A minibinder against a zinc-ribbon 15 domain-containing protein

A tryptophan sits beside a tyrosine on one helix of our target, a zinc-ribbon 15 domain-containing protein from Aurantiacibacter gangjinensis. Our 92-residue minibinder began by covering that pair, a second helix and a nearby loop. All the structures and binding outcomes we will see were predicted by computer, not measured.

Target: MFNTIRMGHKRLDTISAYMSYGSKLTIKCLSCGHRIELDPAKTYWFFIKRRWSTKILDAKRRFRCSECDQKRIDIYPGGLV

Starting binder: GINLSDEELKKFNDLDEFLDYLRRKGVESPEEIIRLFMRFAKVKGFSKKAAMIVFIFHYSKEAMKRALKALKSEKDRKLFIKLVKEYRGDLQ

Structure prediction before any mutation:
């Protein structure tokens, strides 16, 4: 499911879109269900400094679950900032 | 400079896409870029904070000083200074 995640009619397919709309990123492990919320501006800066793609589909590859060490990750809207 | 209607601005998906467009068009003036970012955010309903952060993360400290002087609102200037300090350190 490589879907564009939306917040109403607003597309959330990049980290900067999360920042623009004031949404945290929920990073969820699809293997064990562990999840965290990340600040969008800090996450954006982290990726930019490393010259990594900020597209959500690409960003998923940079995370590994700290609980079960699997790399089955979903990213979707969390709480508002 | 760039002459974009509100309708043309609405066609961009996010600040990254708009930044890429400005780079392709050779828009290099920090003053023009920050004004365009702020206008784009207004048209799209993005926060002013997000527009400032994208500028702060992609441009030099010298460009930030120029952009700061181009911001007309004291409230916007204070916010910009706060964000620079938070993410990149003091300008001076």
């Amino acid at each position: 499911m490589f879907n564009t995640i939306r917040m109403g009619h607003k597309r959330l397919d990049t980290i900067s879109a999360y920042m623009s709309y004031g949404s945290k990123l929920t990073i969820k492990c699809l293997s064990c269900g562990h999840r965290i919320e990340l600040d969008p501006a800090k996450t954006y800066w982290f990726f930019i400094k490393r010259r990594w793609s900020t597209k959500i589909l690409d960003a998923k590859r940079r995370f590994r679950c700290s609980e079960c060490d699997q790399k089955r990750i979903d990213i979707y809207p969390g709480g508002l900032v | 400079g760039i002459n974009l209607s509100d309708e043309e601005l609405k066609k961009f998906n996010d600040l990254d896409e708009f930044l890429d467009y400005l780079r392709r068009k050779g828009v290099e003036s920090p003053e023009e870029i920050i004004r365009l970012f702020m206008r784009f955010a207004k048209v799209k309903g993005f926060s002013k904070k997000a527009a400032m952060i994208v500028f702060i993360f992609h441009y030099s400290k010298e460009a930030m000083k120029r952009a700061l002087k181009a911001l007309k609102s004291e409230k916007d200037r204070k916010l910009f200074i706060k964000l620079v300090k938070e993410y990149r350190g003091d300008l001076q």

Substitutions were always made in the binder, each time on the best design so far.

1. We began with L15F+A50G+F57M. Binder Leu15 grazed target Ser20, Ala50 rested on target Met19 and Ser20, and Phe57 lay against the target's aromatic pair, Tyr44 and Trp45. The variant was predicted to bind less avidly than the starting design. No reliable pose emerged, though glycine at 50 may have loosened helix 4.

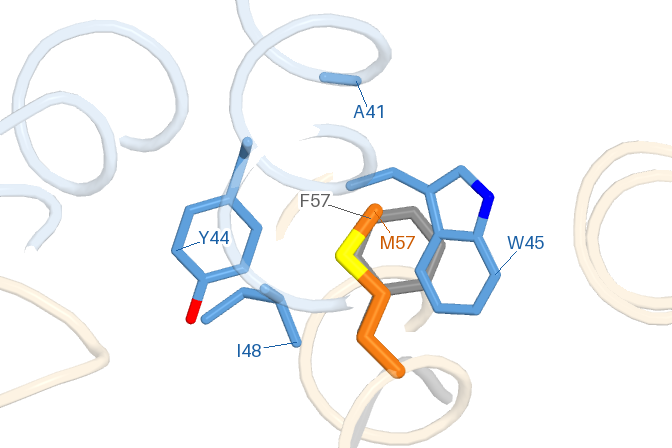
F57M near target Tyr44, Trp45 and Ile48, with the old side chain gray, the new one orange and target residues blue. Here and below, any dashes link polar atoms that lie close in one sampled model; the text follows the consensus of the predictions, so the two can differ.

2. Next came Y87F+R88K in helix 6, where Tyr87 touched target Ala41 and Arg88 lay on target Trp45. With this pair, predicted binding weakened. The placement became uncertain, so we cannot say how these conservative substitutions altered the contacts.

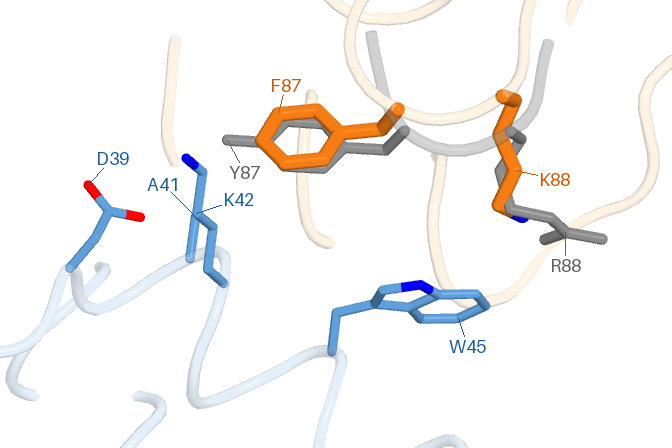
Y87F+R88K near target Ala41, Lys42 and Trp45.

3. In G45K+F57A+Y87F, loop residue Gly45 had no lasting partner, Phe57 covered target Tyr44 and Trp45, and Tyr87 met target Ala41. The predicted change in binding was an increase, making this the best design so far. Ala57 reached target Ile48 as well as both rings, Phe87 lay on target Trp45, and Lys45 made no regular contact. Binder His58 stopped packing against target Tyr44. A small residue at 57 may have let the helices nest closer, though no substitution was tested alone.

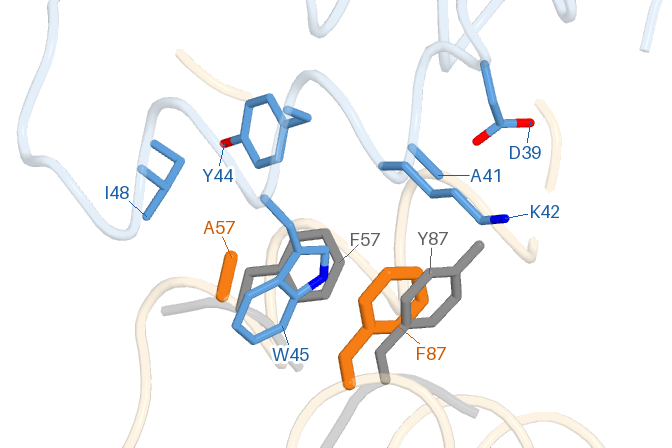
F57A+Y87F near target Ala41, Tyr44, Trp45 and Ile48.

4. Here we examined D14Y+V54D+F87Y. Asp14 hydrogen-bonded to target Thr14 near the like-charged target Asp13, while Val54 and Phe87 leaned on target Tyr44 and Trp45, respectively. Predicted binding was greatly diminished, with no dependable pose. Pressing a carboxylate against a ring at position 54 was one plausible cost.

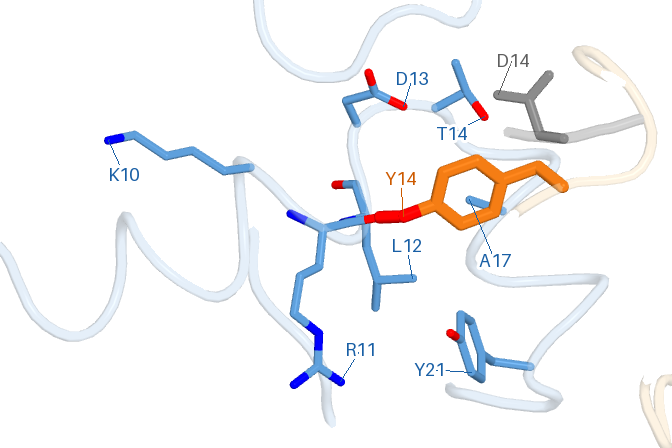
D14Y near target Arg11, Asp13 and Thr14.

5. With I56V+H58R+F87Y we returned to helices 4 and 6. Ile56 brushed target Trp45, Phe87 packed against it, and His58 hydrogen-bonded to target Tyr44 and touched target Ile48. The variant was expected to bind about as well as the best design so far, and was not kept. All the replacements preserved those contacts, arginine evidently supplying both a polar tip and a greasy stem. Elsewhere, binder Asn13 gained hydrogen bonds while contacts with target Ser20 were lost.

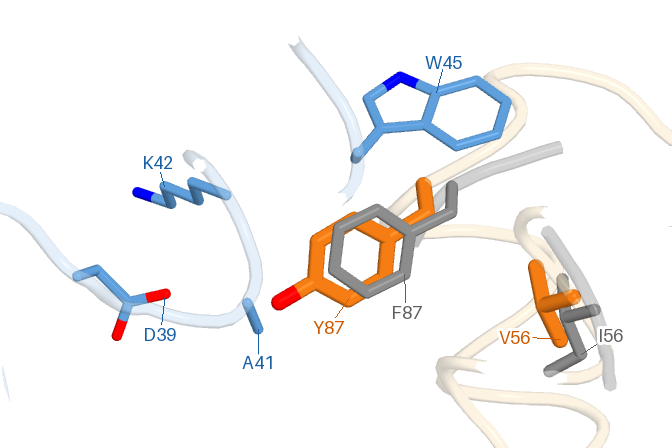
F87Y+I56V near target Ala41, Lys42 and Trp45.

6. In E17D+Y59F+F87Y, only Phe87 had a consistent partner, target Trp45. With these substitutions, modelled binding weakened. Tyr87 kept that partner and the other two still had none, so the contacts did not explain the decline.

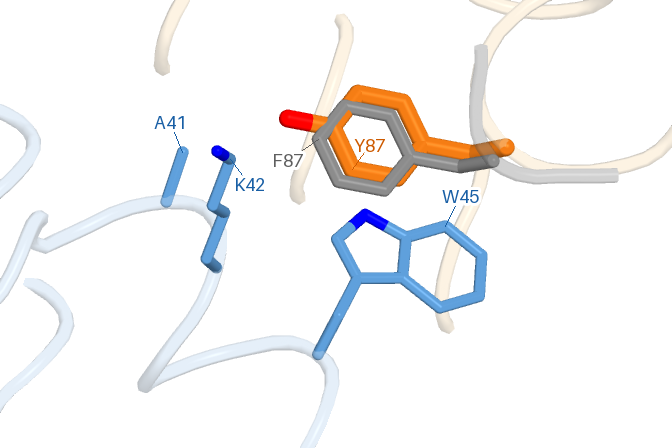
F87Y near target Ala41, Lys42 and Trp45.

7. L15M+F46I altered Leu15, which skimmed target Ser16 and Ser20, and loop residue Phe46, which rested on target Ser20 and Tyr21. The predicted change in binding was essentially nil, and the pair was set aside. Both replacements kept the same partners, suggesting that position 46 did not require a ring.

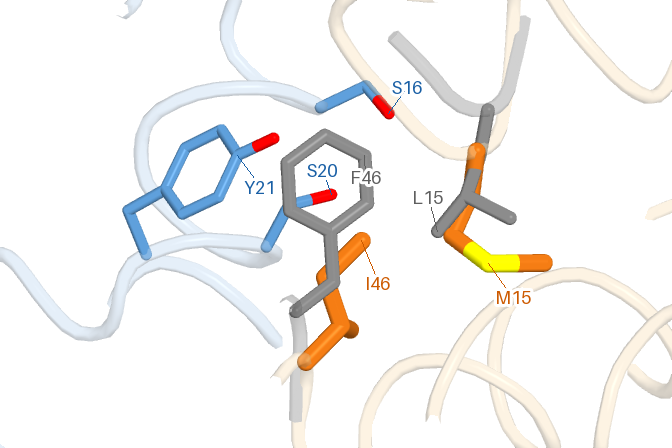
F46I+L15M near target Ser16, Ser20 and Tyr21.

8. We then examined A57F+I81L+R88M. Ala57 touched target Tyr44, Trp45 and Ile48, Arg88 lay on target Trp45, and Ile81 had no regular partner. Computed binding was diminished. Met88 still met the tryptophan and Leu81 stayed unengaged, but Phe57 no longer reached target Ile48, as though its bulk held the helices apart.

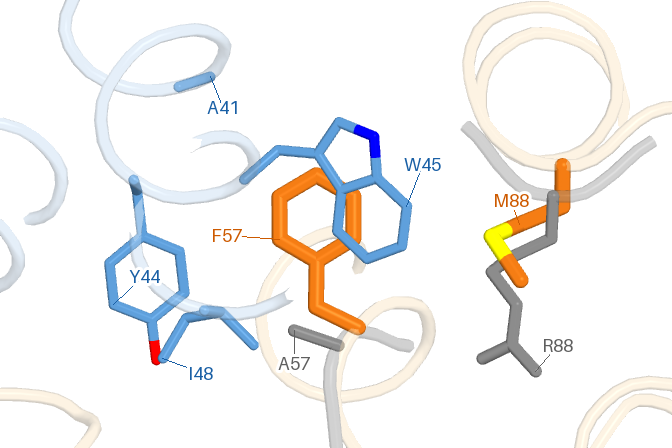
A57F+R88M near target Tyr44, Trp45 and Ile48.

9. A50K+V54A+F87L changed three nonpolar contacts: Ala50 on target Met19 and Ser20, Val54 on target Tyr44, and Phe87 on target Trp45. The variant was predicted to bind far less avidly than the best design so far. It found no convincing pose. Lysine may have crowded position 50 while the smaller residues left the rings poorly covered.

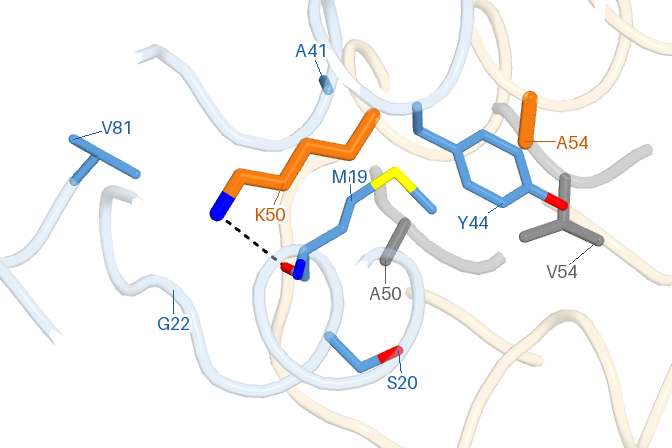
A50K+V54A near target Met19, Ser20 and Tyr44.

10. In N3H+A57F+R88K, Asn3 had no lasting contact, Ala57 sat among target Tyr44, Trp45 and Ile48, and Arg88 met target Trp45. With this combination, predicted binding weakened sharply. His3 found no partner and Lys88 stayed on the tryptophan. Phe57 again missed target Ile48, strengthening the suspicion that bulk was unwelcome there.

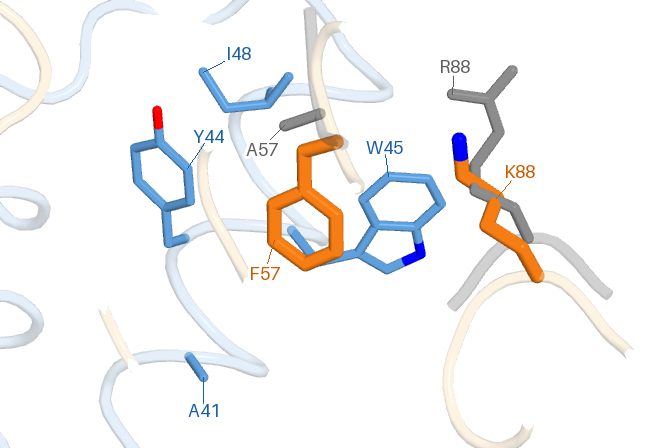
A57F+R88K near target Tyr44, Trp45 and Ile48.

11. D16Y+H58I+F87M replaced Asp16 and His58, both hydrogen-bonded to target Tyr44, and Phe87, which lay on target Trp45. The computed change in binding was a large decrease, and the pose was unresolved. The target tyrosine's hydroxyl may have been left without suitable partners.

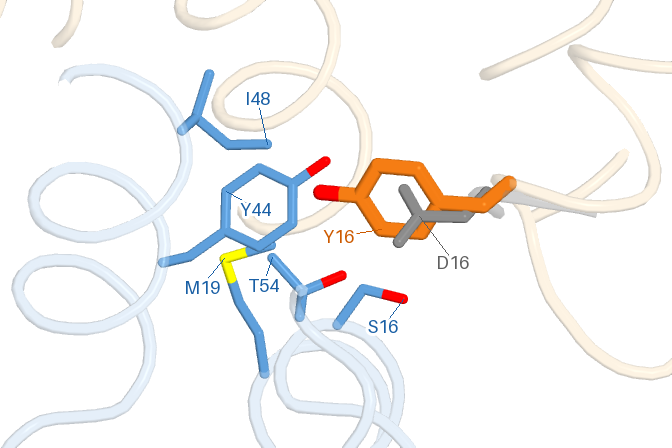
D16Y, laid onto the earlier design's pose, near target Ser16, Tyr44 and Thr54.

12. Next we examined A57D+R88K, where Ala57 nestled against target Tyr44, Trp45 and Ile48, and Arg88 flanked the tryptophan. Predicted binding was strongly diminished. No trustworthy pose remained, probably because aspartate had to give up its water in a hydrophobic patch.

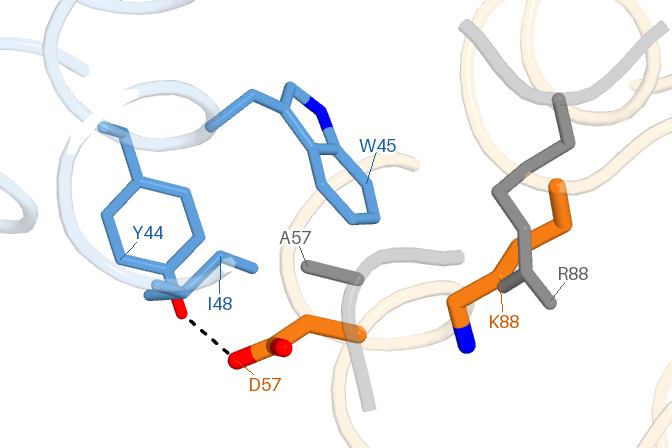
A57D+R88K near target Tyr44, Trp45 and Ile48.

13. V84A+R88K lay in helix 6, with Val84 lacking a regular partner and Arg88 on target Trp45. The variant was expected to bind more avidly, and became the best design so far. Lys88 kept the tryptophan contact, while Ala84 remained unengaged. Binder Asn13 gained hydrogen bonds to the target's Arg11 backbone and Tyr21, while binder Asp14 and Ser47 lost theirs to target Thr14 and Ser20. Since R88K had also appeared in designs that fared worse, trimming Val84 may have helped the binder settle, but neither substitution was isolated.

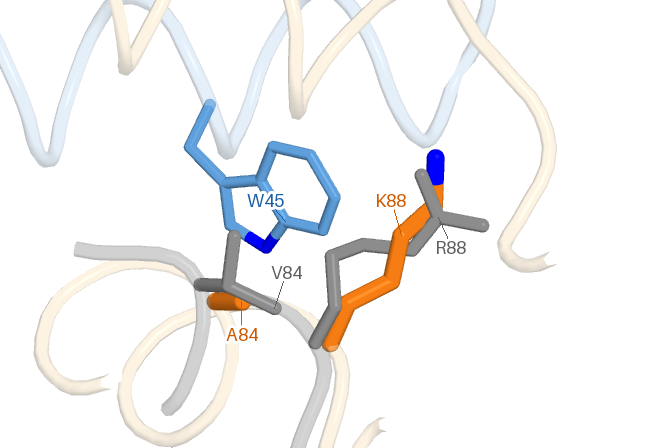
R88K+V84A near target Trp45.

14. L15F+D16N+E17V changed the start of helix 2. The backbones of Leu15 and Asp16 hydrogen-bonded to target Ser20 and Ser16, respectively, Asp16 also bonded to target Tyr44, and Glu17 now formed a salt bridge with target Arg11. With these substitutions, modelled binding weakened greatly. Asn16 still bonded to target Ser16 and Tyr44, but Phe15 only grazed target Ser20, the salt bridge vanished, and binder Asn13 let go of target Arg11. Removing two negative charges probably unsettled this polar network.

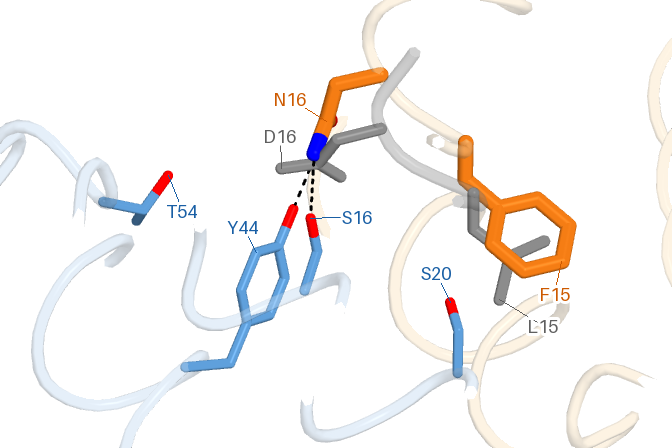
D16N+L15F near target Ser16, Ser20 and Tyr44.

15. In L15I+D16T+F46V, Leu15 bonded through its backbone to target Ser20, Asp16 linked target Ser16 and Tyr44, and Phe46 covered target Ser20 and Tyr21. The predicted change in binding was a steep decrease. Val46 kept its partners, but Ile15 lost the backbone bond, Thr16 held only target Ser16, and binder Glu17 lost its salt bridge. Two beta-branched residues may have distorted the helix's first turn.

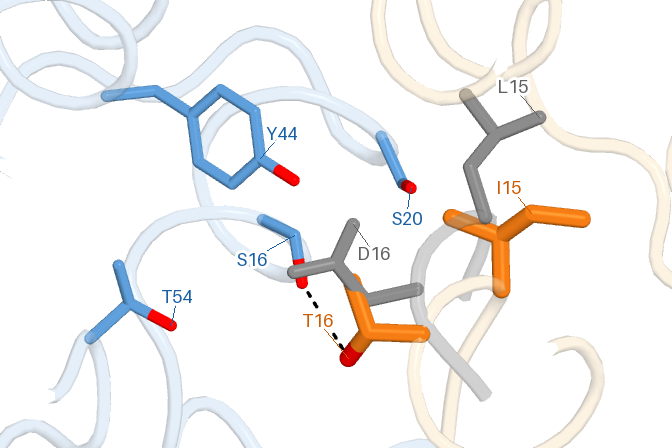
D16T+L15I near target Ser16, Ser20 and Tyr44.

16. Here we examined N13G+F46L+V54A. Loop residue Asn13 hydrogen-bonded to target Arg11 and Tyr21, Phe46 lay on target Ser20 and Tyr21, and Val54 touched target Tyr44. Computed binding was severely diminished, with no credible pose. Glycine removed the bonding amide, and V54A had accompanied a similar collapse in design 9, so either could have contributed.

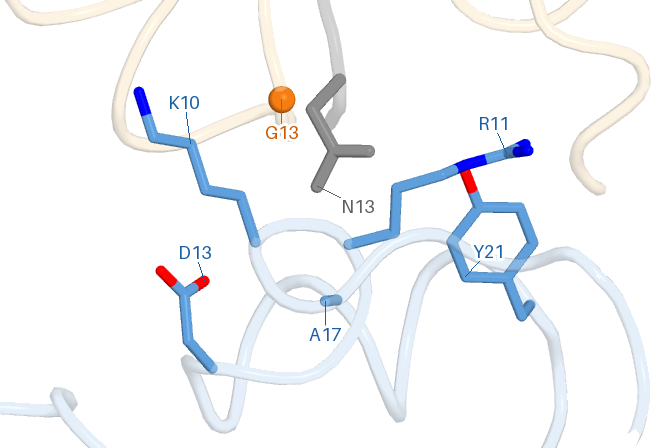
N13G near target Arg11, Asp13 and Tyr21.

17. Y21F+F37L+E86M involved the binder's own Tyr21 and Phe37, in helices 2 and 3, neither in regular contact with the target, and Glu86, which brushed target Lys42. The variant was predicted to bind more avidly than the best design so far, and replaced it. None of the new residues touched the target consistently, but binder Leu15 now packed against target Ser20 and binder Ile53 against target Tyr44. Repacking within the binder was a possible cause.

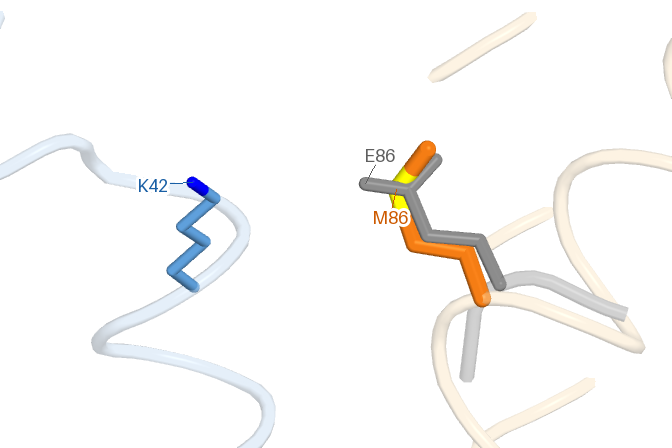
E86M near target Lys42.

That design was the best overall. It carried Y21F+F37L+G45K+F57A+V84A+E86M+Y87F+R88K, had a confidently modelled interface, and was predicted to bind far better than the starting design.

Final binder: GINLSDEELKKFNDLDEFLDFLRRKGVESPEEIIRLLMRFAKVKKFSKKAAMIVFIAHYSKEAMKRALKALKSEKDRKLFIKLAKMFKGDLQ

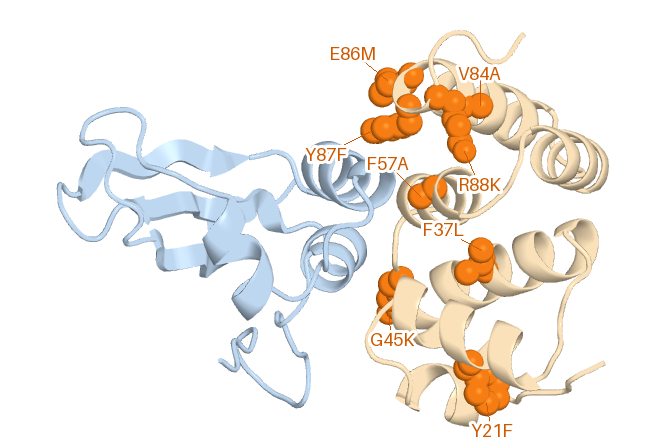
The final complex, with the target pale blue, the binder pale orange and side chains that differ from the start as orange spheres.

So what does this target want? With the caution that substitutions always came in groups, the predictions favor a snug nonpolar surface against target Tyr44, Trp45 and Ile48: alanine at binder position 57, framed by Ile53 and Val54. Beside target Trp45, they favor an aromatic ring at binder position 87 and lysine or arginine at 88. Target Tyr44 also appears to want hydrogen-bonding partners, supplied by binder Asp16 and by histidine or arginine at 58.

Across the site, the predictions favor keeping binder Asn13, Leu15, Asp16 and Glu17 against target Arg11, Ser16, Ser20 and Tyr21, with a sizeable hydrophobic residue at binder position 46. They argue against bulk or negative charge at 57, shrinking or charging Val54, and disturbing the acidic start of helix 2.